# Side-chain requirements of a nanobody interface with an eL8-family protein

The target is a ribosomal protein eL8/eL30/eS12/Gadd45 domain-containing protein from Eubacteriales, with the sequence: MRPDKVLSMIGIAARAGSIASGEFSTEKAVKGGKACLVILAKDASQNTRKHFSDMCGYRHIPLYEYADKKQLGNCIGKECRASMAVTDQNLAGAIVKKLTETEQLNNGGNR

The starting binder is a 120-residue nanobody (VHH), with the sequence: QVQLQESGGGLVQPGGSLRLSCAASGFTLDDFDNYWVRQAPEKGLEWVSTIEAGDGNTYYKDSVKGRFTVSRDNAKNTLYLQMNSLKPEDAAQYYCATGYNDGYSSTSYRGQGTQVTVSS

Computed backbone of the complex, before any changes:
Amino acid sequence: MRPDKVLSMIGIAARAGSIASGEFSTEKAVKGGKACLVILAKDASQNTRKHFSDMCGYRHIPLYEYADKKQLGNCIGKECRASMAVTDQNLAGAIVKKLTETEQLNNGGNR
Amino acid sequence: QVQLQESGGGLVQPGGSLRLSCAASGFTLDDFDNYWVRQAPEKGLEWVSTIEAGDGNTYYKDSVKGRFTVSRDNAKNTLYLQMNSLKPEDAAQYYCATGYNDGYSSTSYRGQGTQVTVSS
């Protein structure tokens, strides 16, 4: 079975010390200017979604929704995670590229 | 039994070259993304390079682009990192690693590492 390319890259980032996960650590990375990308679980609460959407929008940090809390936690060796920040610019760019490819498939339509 | 064994580290002068090897046993490298990370004293782990399962697309940290090349020999089940134009900041313990994540389960394997020293 082929691995999920987004979750695999997040896992690499975590093993390289470039993931801050959980709401407090994600927020700290965003406010401290270390977050290059924020990923939210699709089943994150509305409060979590609004909180990070506002924060990232103000700071112009890319924010994507992907997978669910169990999957995001699992790929970094944790239980459940509603949010995480990627703190390495190169890994963040690679992950965004994979997310954009997945987003195109999800849209399914004209292209 | 799953194993990753790095080799090829050593002492080199600035500007020199080394080729790191990572022999895998107990699983097929090409089924997973394979990557190199490194750790210098008093620093955290740093991602260096990745080669994707199957297609073999490669990614590099900016500071090593053009100097390092990751590759995989599927017949030998071995991952390589060719390191050219080495700089003092490249000195570190280098680890090869692989990860599996299909959305249901997650596993990872990492070797014990091989030391790269760049003398001034």

The site comprises the target's N-terminal loop (M1 to D4), the following helix (K5 to A16), and neighbouring patches at Q71 to C75 and D88 to K98. It mixes hydrophobic residues such as M9, I12 and L91 with the basic R2, K5, R15 and K98. Nanobody numbering is sequential and follows no antibody scheme.

Every structure here is predicted, and every binding outcome is inferred from those predictions without measurement. Each trial mutates the best binder so far, called the reference, and is compared with it.

## CDR3 and the edge of CDR1

Trial 1 makes Y100V in CDR3, where the tyrosine only grazes target M1. Predicted affinity is lower, and the variant has no reliably modelled pose. So faint a contact hardly explains the loss, although the ring may help shape the loop.

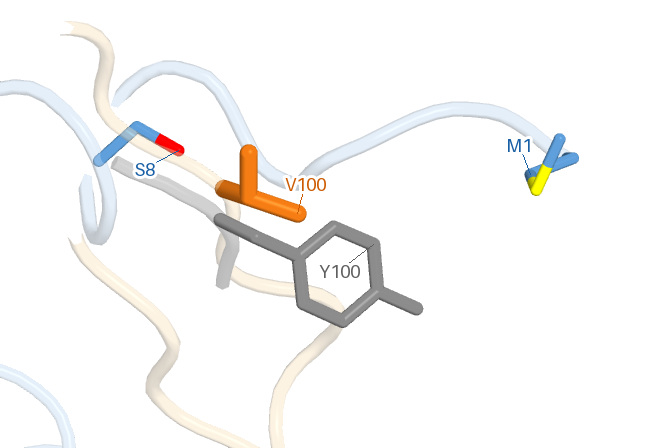
Y100V with target M1 and S8, showing the old side chain in gray, the new one in orange and target residues in blue. Throughout, dashed lines are the polar contacts of just the one model drawn; the text goes by what most predictions agree on, which may be fewer bonds.

In trial 2, S108R replaces a CDR3 serine that lies against target R15. By the model, this variant is far less likely to bind. Its placement is uncertain, but a long cationic side chain beside R15 would plausibly bring both crowding and repulsion.

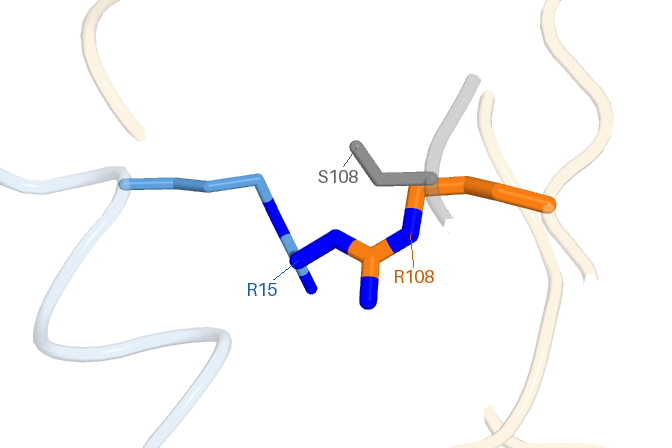
S108R with target R15.

Trial 3, D31E, lengthens a CDR1 acid that has no persistent target contact. Predicted affinity is essentially unchanged, and the mutation is not kept. Glutamate also finds no partner, consistent with a position outside the interface.

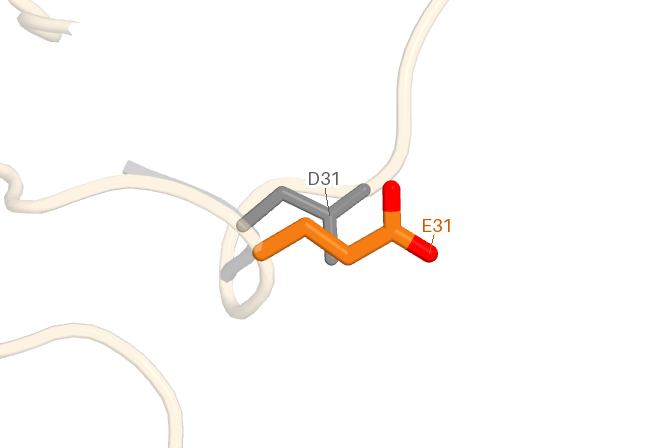
D31E, with no target residue near enough to draw.

Trial 4 makes N101L in CDR3. The asparagine rests against target L7 and C75, and its backbone hydrogen-bonds to that of target D4. The variant is less likely to bind, by the model, and no dependable pose emerges. Leucine's bulky, forked end may fit poorly where the two backbones meet.

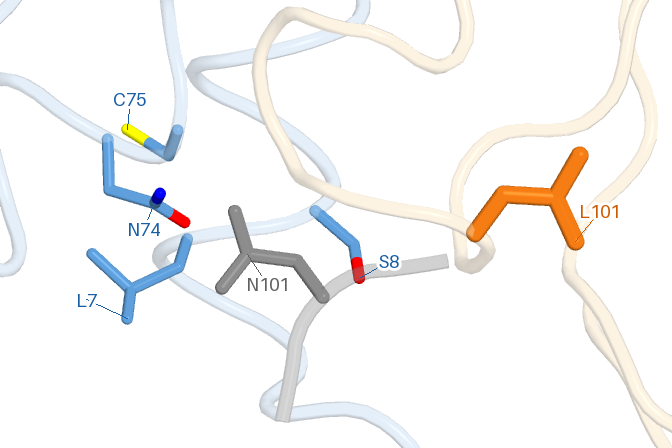
N101L laid onto the reference pose, with target L7, S8, N74 and C75.

Trial 5, D102L, alters the next CDR3 residue, which touches target M1. Predicted affinity is much lower, and the binder cannot be placed with confidence. The M1 contact alone does not explain this; aspartate may support the loop's conformation or complement the generally basic site.

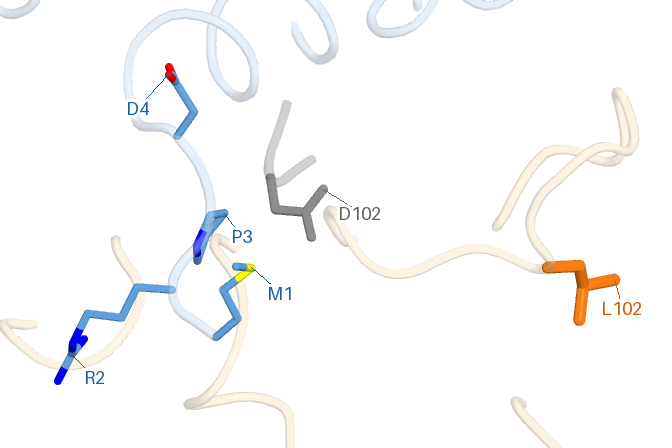
D102L laid onto the reference pose, with target M1, R2, P3 and D4.

With N101R, trial 6 returns to the asparagine beside target D4, L7 and C75. The model makes binding far less likely and yields no trustworthy pose. Arginine is probably too long for this space, and it adds positive charge near a basic surface. The starting design remains the reference.

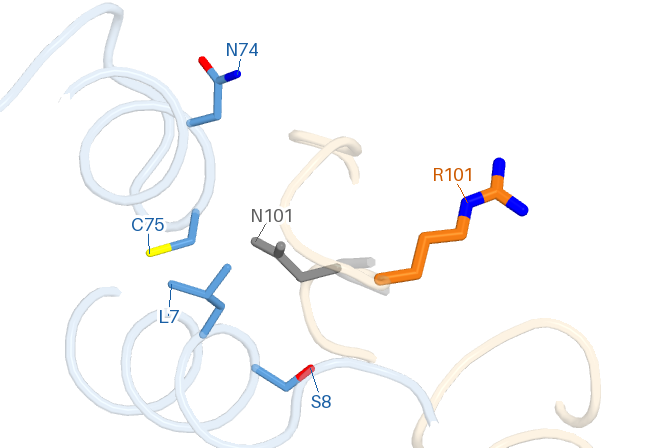
N101R with target L7, S8, N74 and C75.

## CDR1 and CDR2 at the target's N-terminal segment

Trial 7 introduces D33Y in CDR1, where aspartate makes only marginal contact with target S8. Predicted affinity is much higher, and the variant becomes the reference. Tyrosine spreads across target P3, K5, S8, M9 and I12, while target K5 exchanges its salt bridge with binder E52 for one with binder D55. The gain probably comes from the ring covering nonpolar surface that the short acid leaves open.

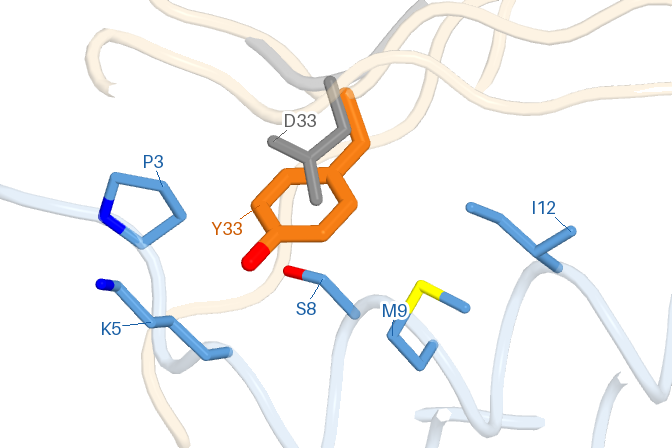
D33Y with target P3, K5, S8, M9 and I12.

In trial 8, G54Y adds a side chain at a CDR2 position with no lasting target contact. The variant is more likely to bind, by the model, and G54Y is carried forward. The ring lies against target R2 and P3, plausibly extending the covered surface along the N-terminal loop. Elsewhere, binder E52 regains its bridge to target K5 and binder Y59 settles against target K98, while binder S108 loses its packing against target R15.

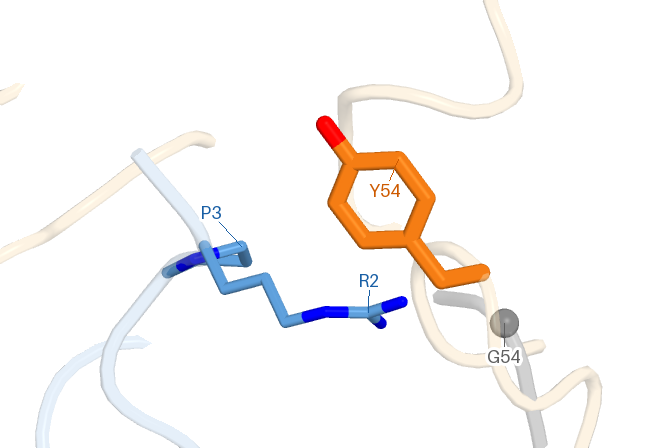
G54Y with target R2 and P3.

Trial 9, Y33R, replaces the tyrosine spanning target P3, K5, S8, M9 and I12. Predicted affinity falls sharply, so tyrosine stays. No reliable pose is available, but arginine presumably covers the nonpolar patch poorly and brings a like charge close to target K5.

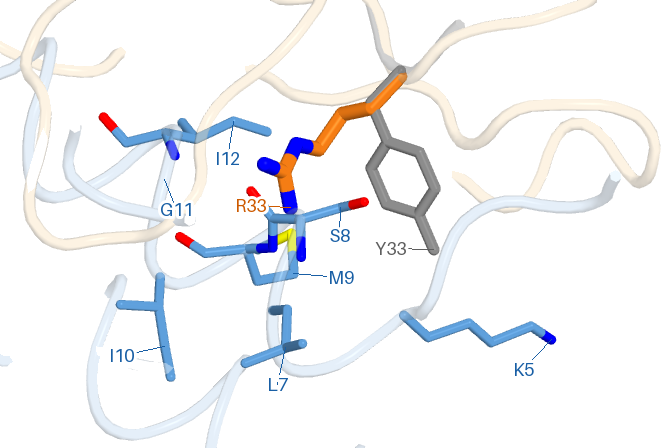
Y33R laid onto the reference pose, with target K5 and L7 through I12.

## The surface around target I12 and R15

Trial 10 makes G99E at a CDR3 glycine that has no stable contact with the target. Predicted affinity is higher, and the reference becomes D33Y/G54Y/G99E. Glutamate runs along target S8, G11, I12 and R15 and forms a salt bridge with R15. Binder Y35 now reaches R15 too, and binder N101 hydrogen-bonds to target N74, although the E52 bridge and Y59 packing gained in trial 8 disappear. Filling the space beside the helix may matter as much as pairing the charges.

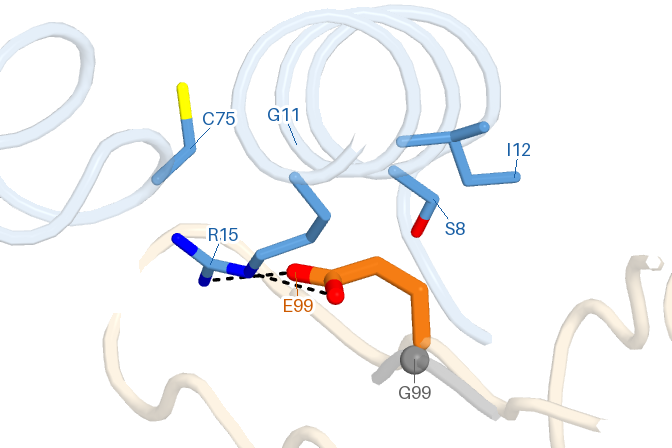
G99E with target S8, G11, I12, R15 and C75.

Trial 11, Y35L, shrinks a CDR1 residue that contacts target I12 and R15. By the model, binding is less likely, and the reference stands. Leucine keeps I12, which binder T50 now also contacts, but loses R15, and binder E99 loses its packing there too. The longer aromatic side chain seems to hold this cluster together.

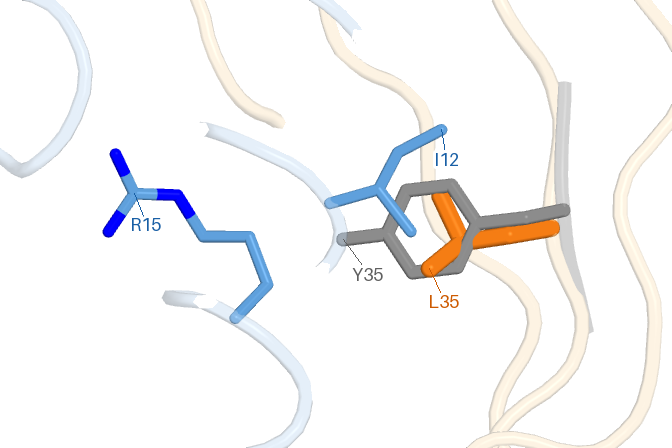
Y35L with target I12 and R15.

## CDR2 between the target's terminal helices

In trial 12, D55E lengthens the CDR2 acid paired with target K5. Predicted affinity stays about level, and aspartate is retained. Glutamate bridges to both R2 and K5 of the target, suggesting that a further ion pair here barely repays its cost in flexibility and lost hydration.

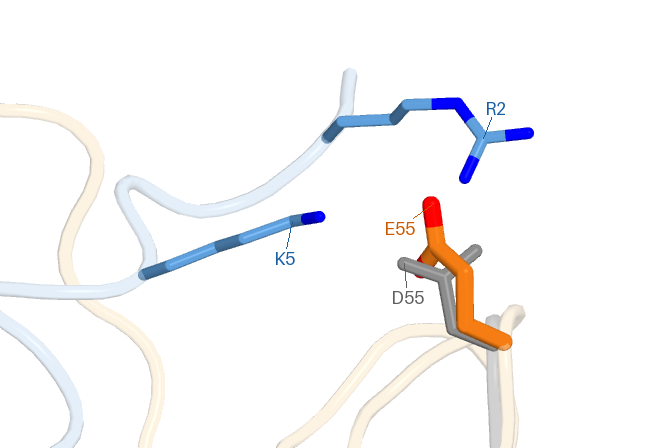
D55E with target R2 and K5.

Trial 13 makes T50I, where threonine lightly brushes target M9 and I12. The variant is about as likely to bind as the reference, by the model, and is not adopted. Isoleucine sits more fully against both residues, and binder W47 gains packing and a hydrogen bond with target D88. Binder E99, however, loses its packing against target R15, so the changes may cancel.

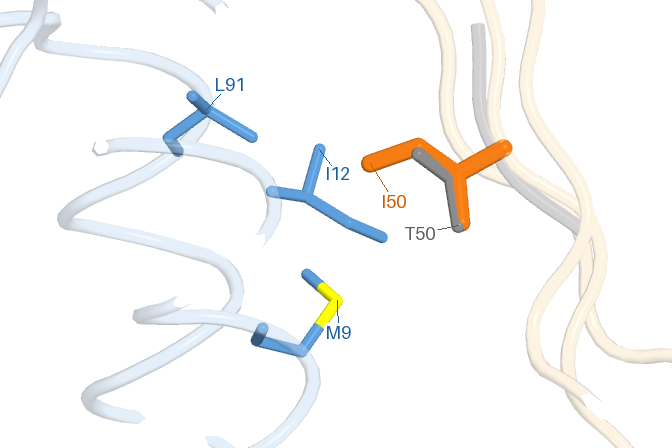
T50I with target M9, I12 and L91.

Trial 14, E52I, replaces the CDR2 glutamate that forms a salt bridge with target K98. The result is lower predicted affinity. Isoleucine only skims K98, and the missing ion pair is the likely cause.

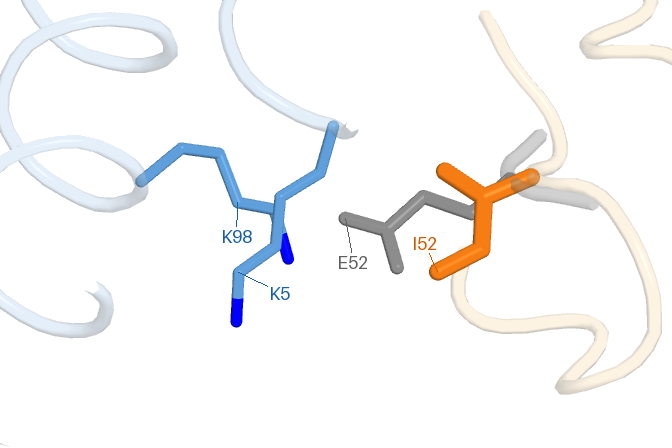
E52I with target K5 and K98.

Trial 15 replaces the same partner of target K98 through E52F. This variant is less likely to bind, by the model. Phenylalanine lies against target M9 and K98, while binder L45 and Y59 gain packing against target A16 and K98, respectively. The added nonpolar contact apparently cannot make up for the charge, and E52 stays.

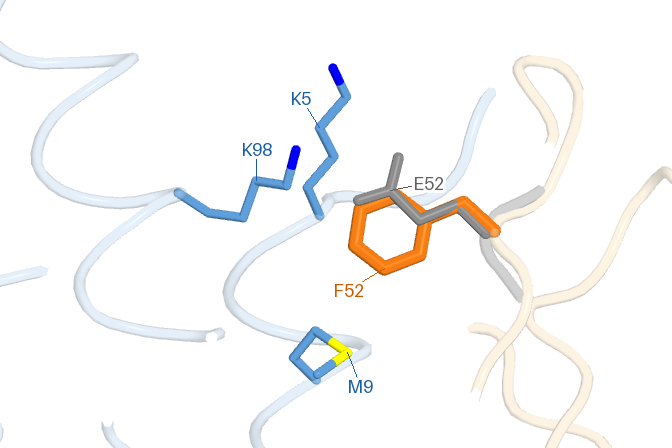
E52F with target K5, M9 and K98.

In trial 16, T50E puts an acid in place of the threonine at the fringe of target M9 and I12. Predicted affinity is lower, leaving the reference unchanged. Glutamate makes only glancing contact with target M9, I12 and L91, although binder E52 recovers its bridge to target K5. A carboxylate among these hydrophobic residues probably sheds water without gaining a partner.

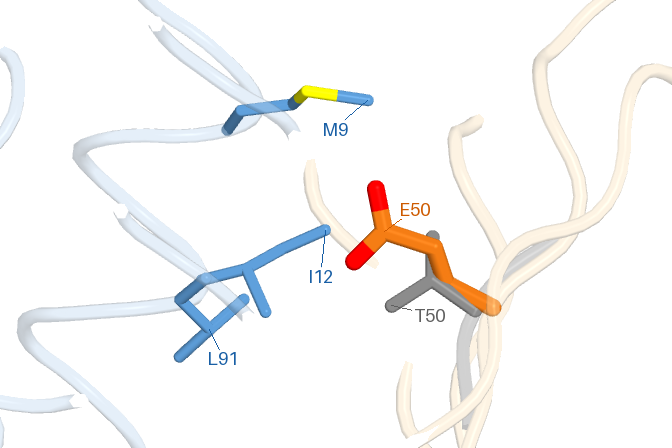
T50E with target M9, I12 and L91.

## CDR3 between target S8 and C75

Trial 17, E99I, replaces the glutamate that lines target S8, G11 and I12 and pairs with target R15. Predicted affinity is about the same, and glutamate is kept. Isoleucine still contacts G11, I12 and R15. Binder T50, S106 and S108 gain packing against target I12, N74 and R15, respectively, while binder Y35 loses R15 and binder N101 loses a backbone hydrogen bond to target S8. The salt bridge thus appears dispensable when a hydrophobic side chain fills the space.

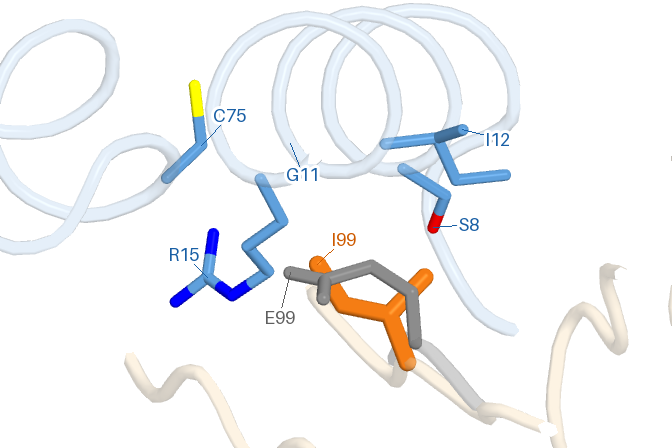
E99I with target S8, G11, I12, R15 and C75.

Trial 18 makes N101V. In the reference, the asparagine contacts target L7 and C75, makes backbone hydrogen bonds with target D4 and S8, and hydrogen-bonds to target N74. The model finds binding about equally likely, and the mutation is not carried forward. Valine loses the N74 bond but preserves the rest and leans on S8, while binder Y104 gains a hydrogen bond to target D68 and contacts with target K70 and Q71. Compact shape may matter more than polarity here, though leucine and arginine were tested on an earlier reference.

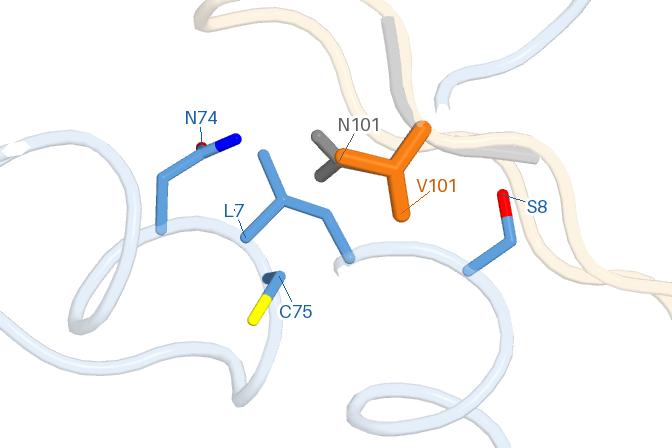
N101V with target L7, S8, N74 and C75.

## The assembled interface

The best design overall is D33Y/G54Y/G99E, whose predicted affinity is far higher than that of the start. Its sequence is: QVQLQESGGGLVQPGGSLRLSCAASGFTLDDFYNYWVRQAPEKGLEWVSTIEAYDGNTYYKDSVKGRFTVSRDNAKNTLYLQMNSLKPEDAAQYYCATEYNDGYSSTSYRGQGTQVTVSS

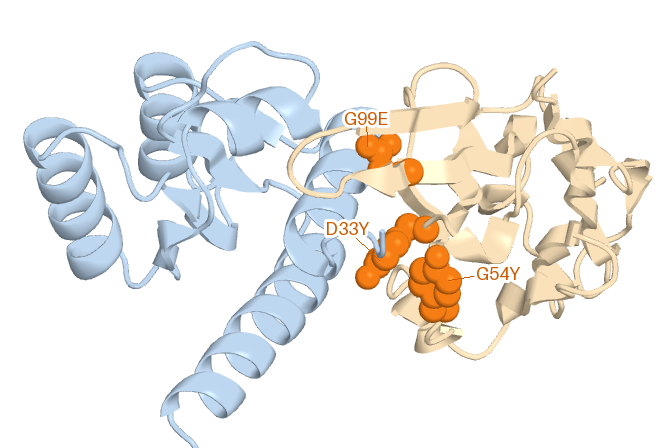
The whole final complex, with the target in pale blue, the binder in pale orange and the side chains of D33Y/G54Y/G99E as orange spheres.

The predictions favor a binder that covers the target's N-terminal loop and helix with aromatic side chains. Binder Y33, lying across the target surface from P3 to I12, gives the largest predicted gain. Binder Y54 extends the cover to target R2, and binder Y35 spans target I12 and R15 better than leucine does. Binder position 99 benefits from a side chain against the helix, with glutamate and isoleucine serving about equally.

Around this core, the predictions favor an acid at binder position 52 for target K98, and accept either acid at 55 for target K5. In CDR3, they favor keeping Y100, D102 and S108, with a compact asparagine or valine at 101 to preserve the backbone pairing with target D4. Binder position 50 accepts threonine or isoleucine.

The binder changes to avoid, by the model, are arginine at 33, 101 or 108, leucine at 35, 101 or 102, valine at 100, glutamate at 50, and a hydrophobic replacement for E52. Additional contacts do not by themselves raise predicted affinity, since each must be weighed against the interactions it displaces.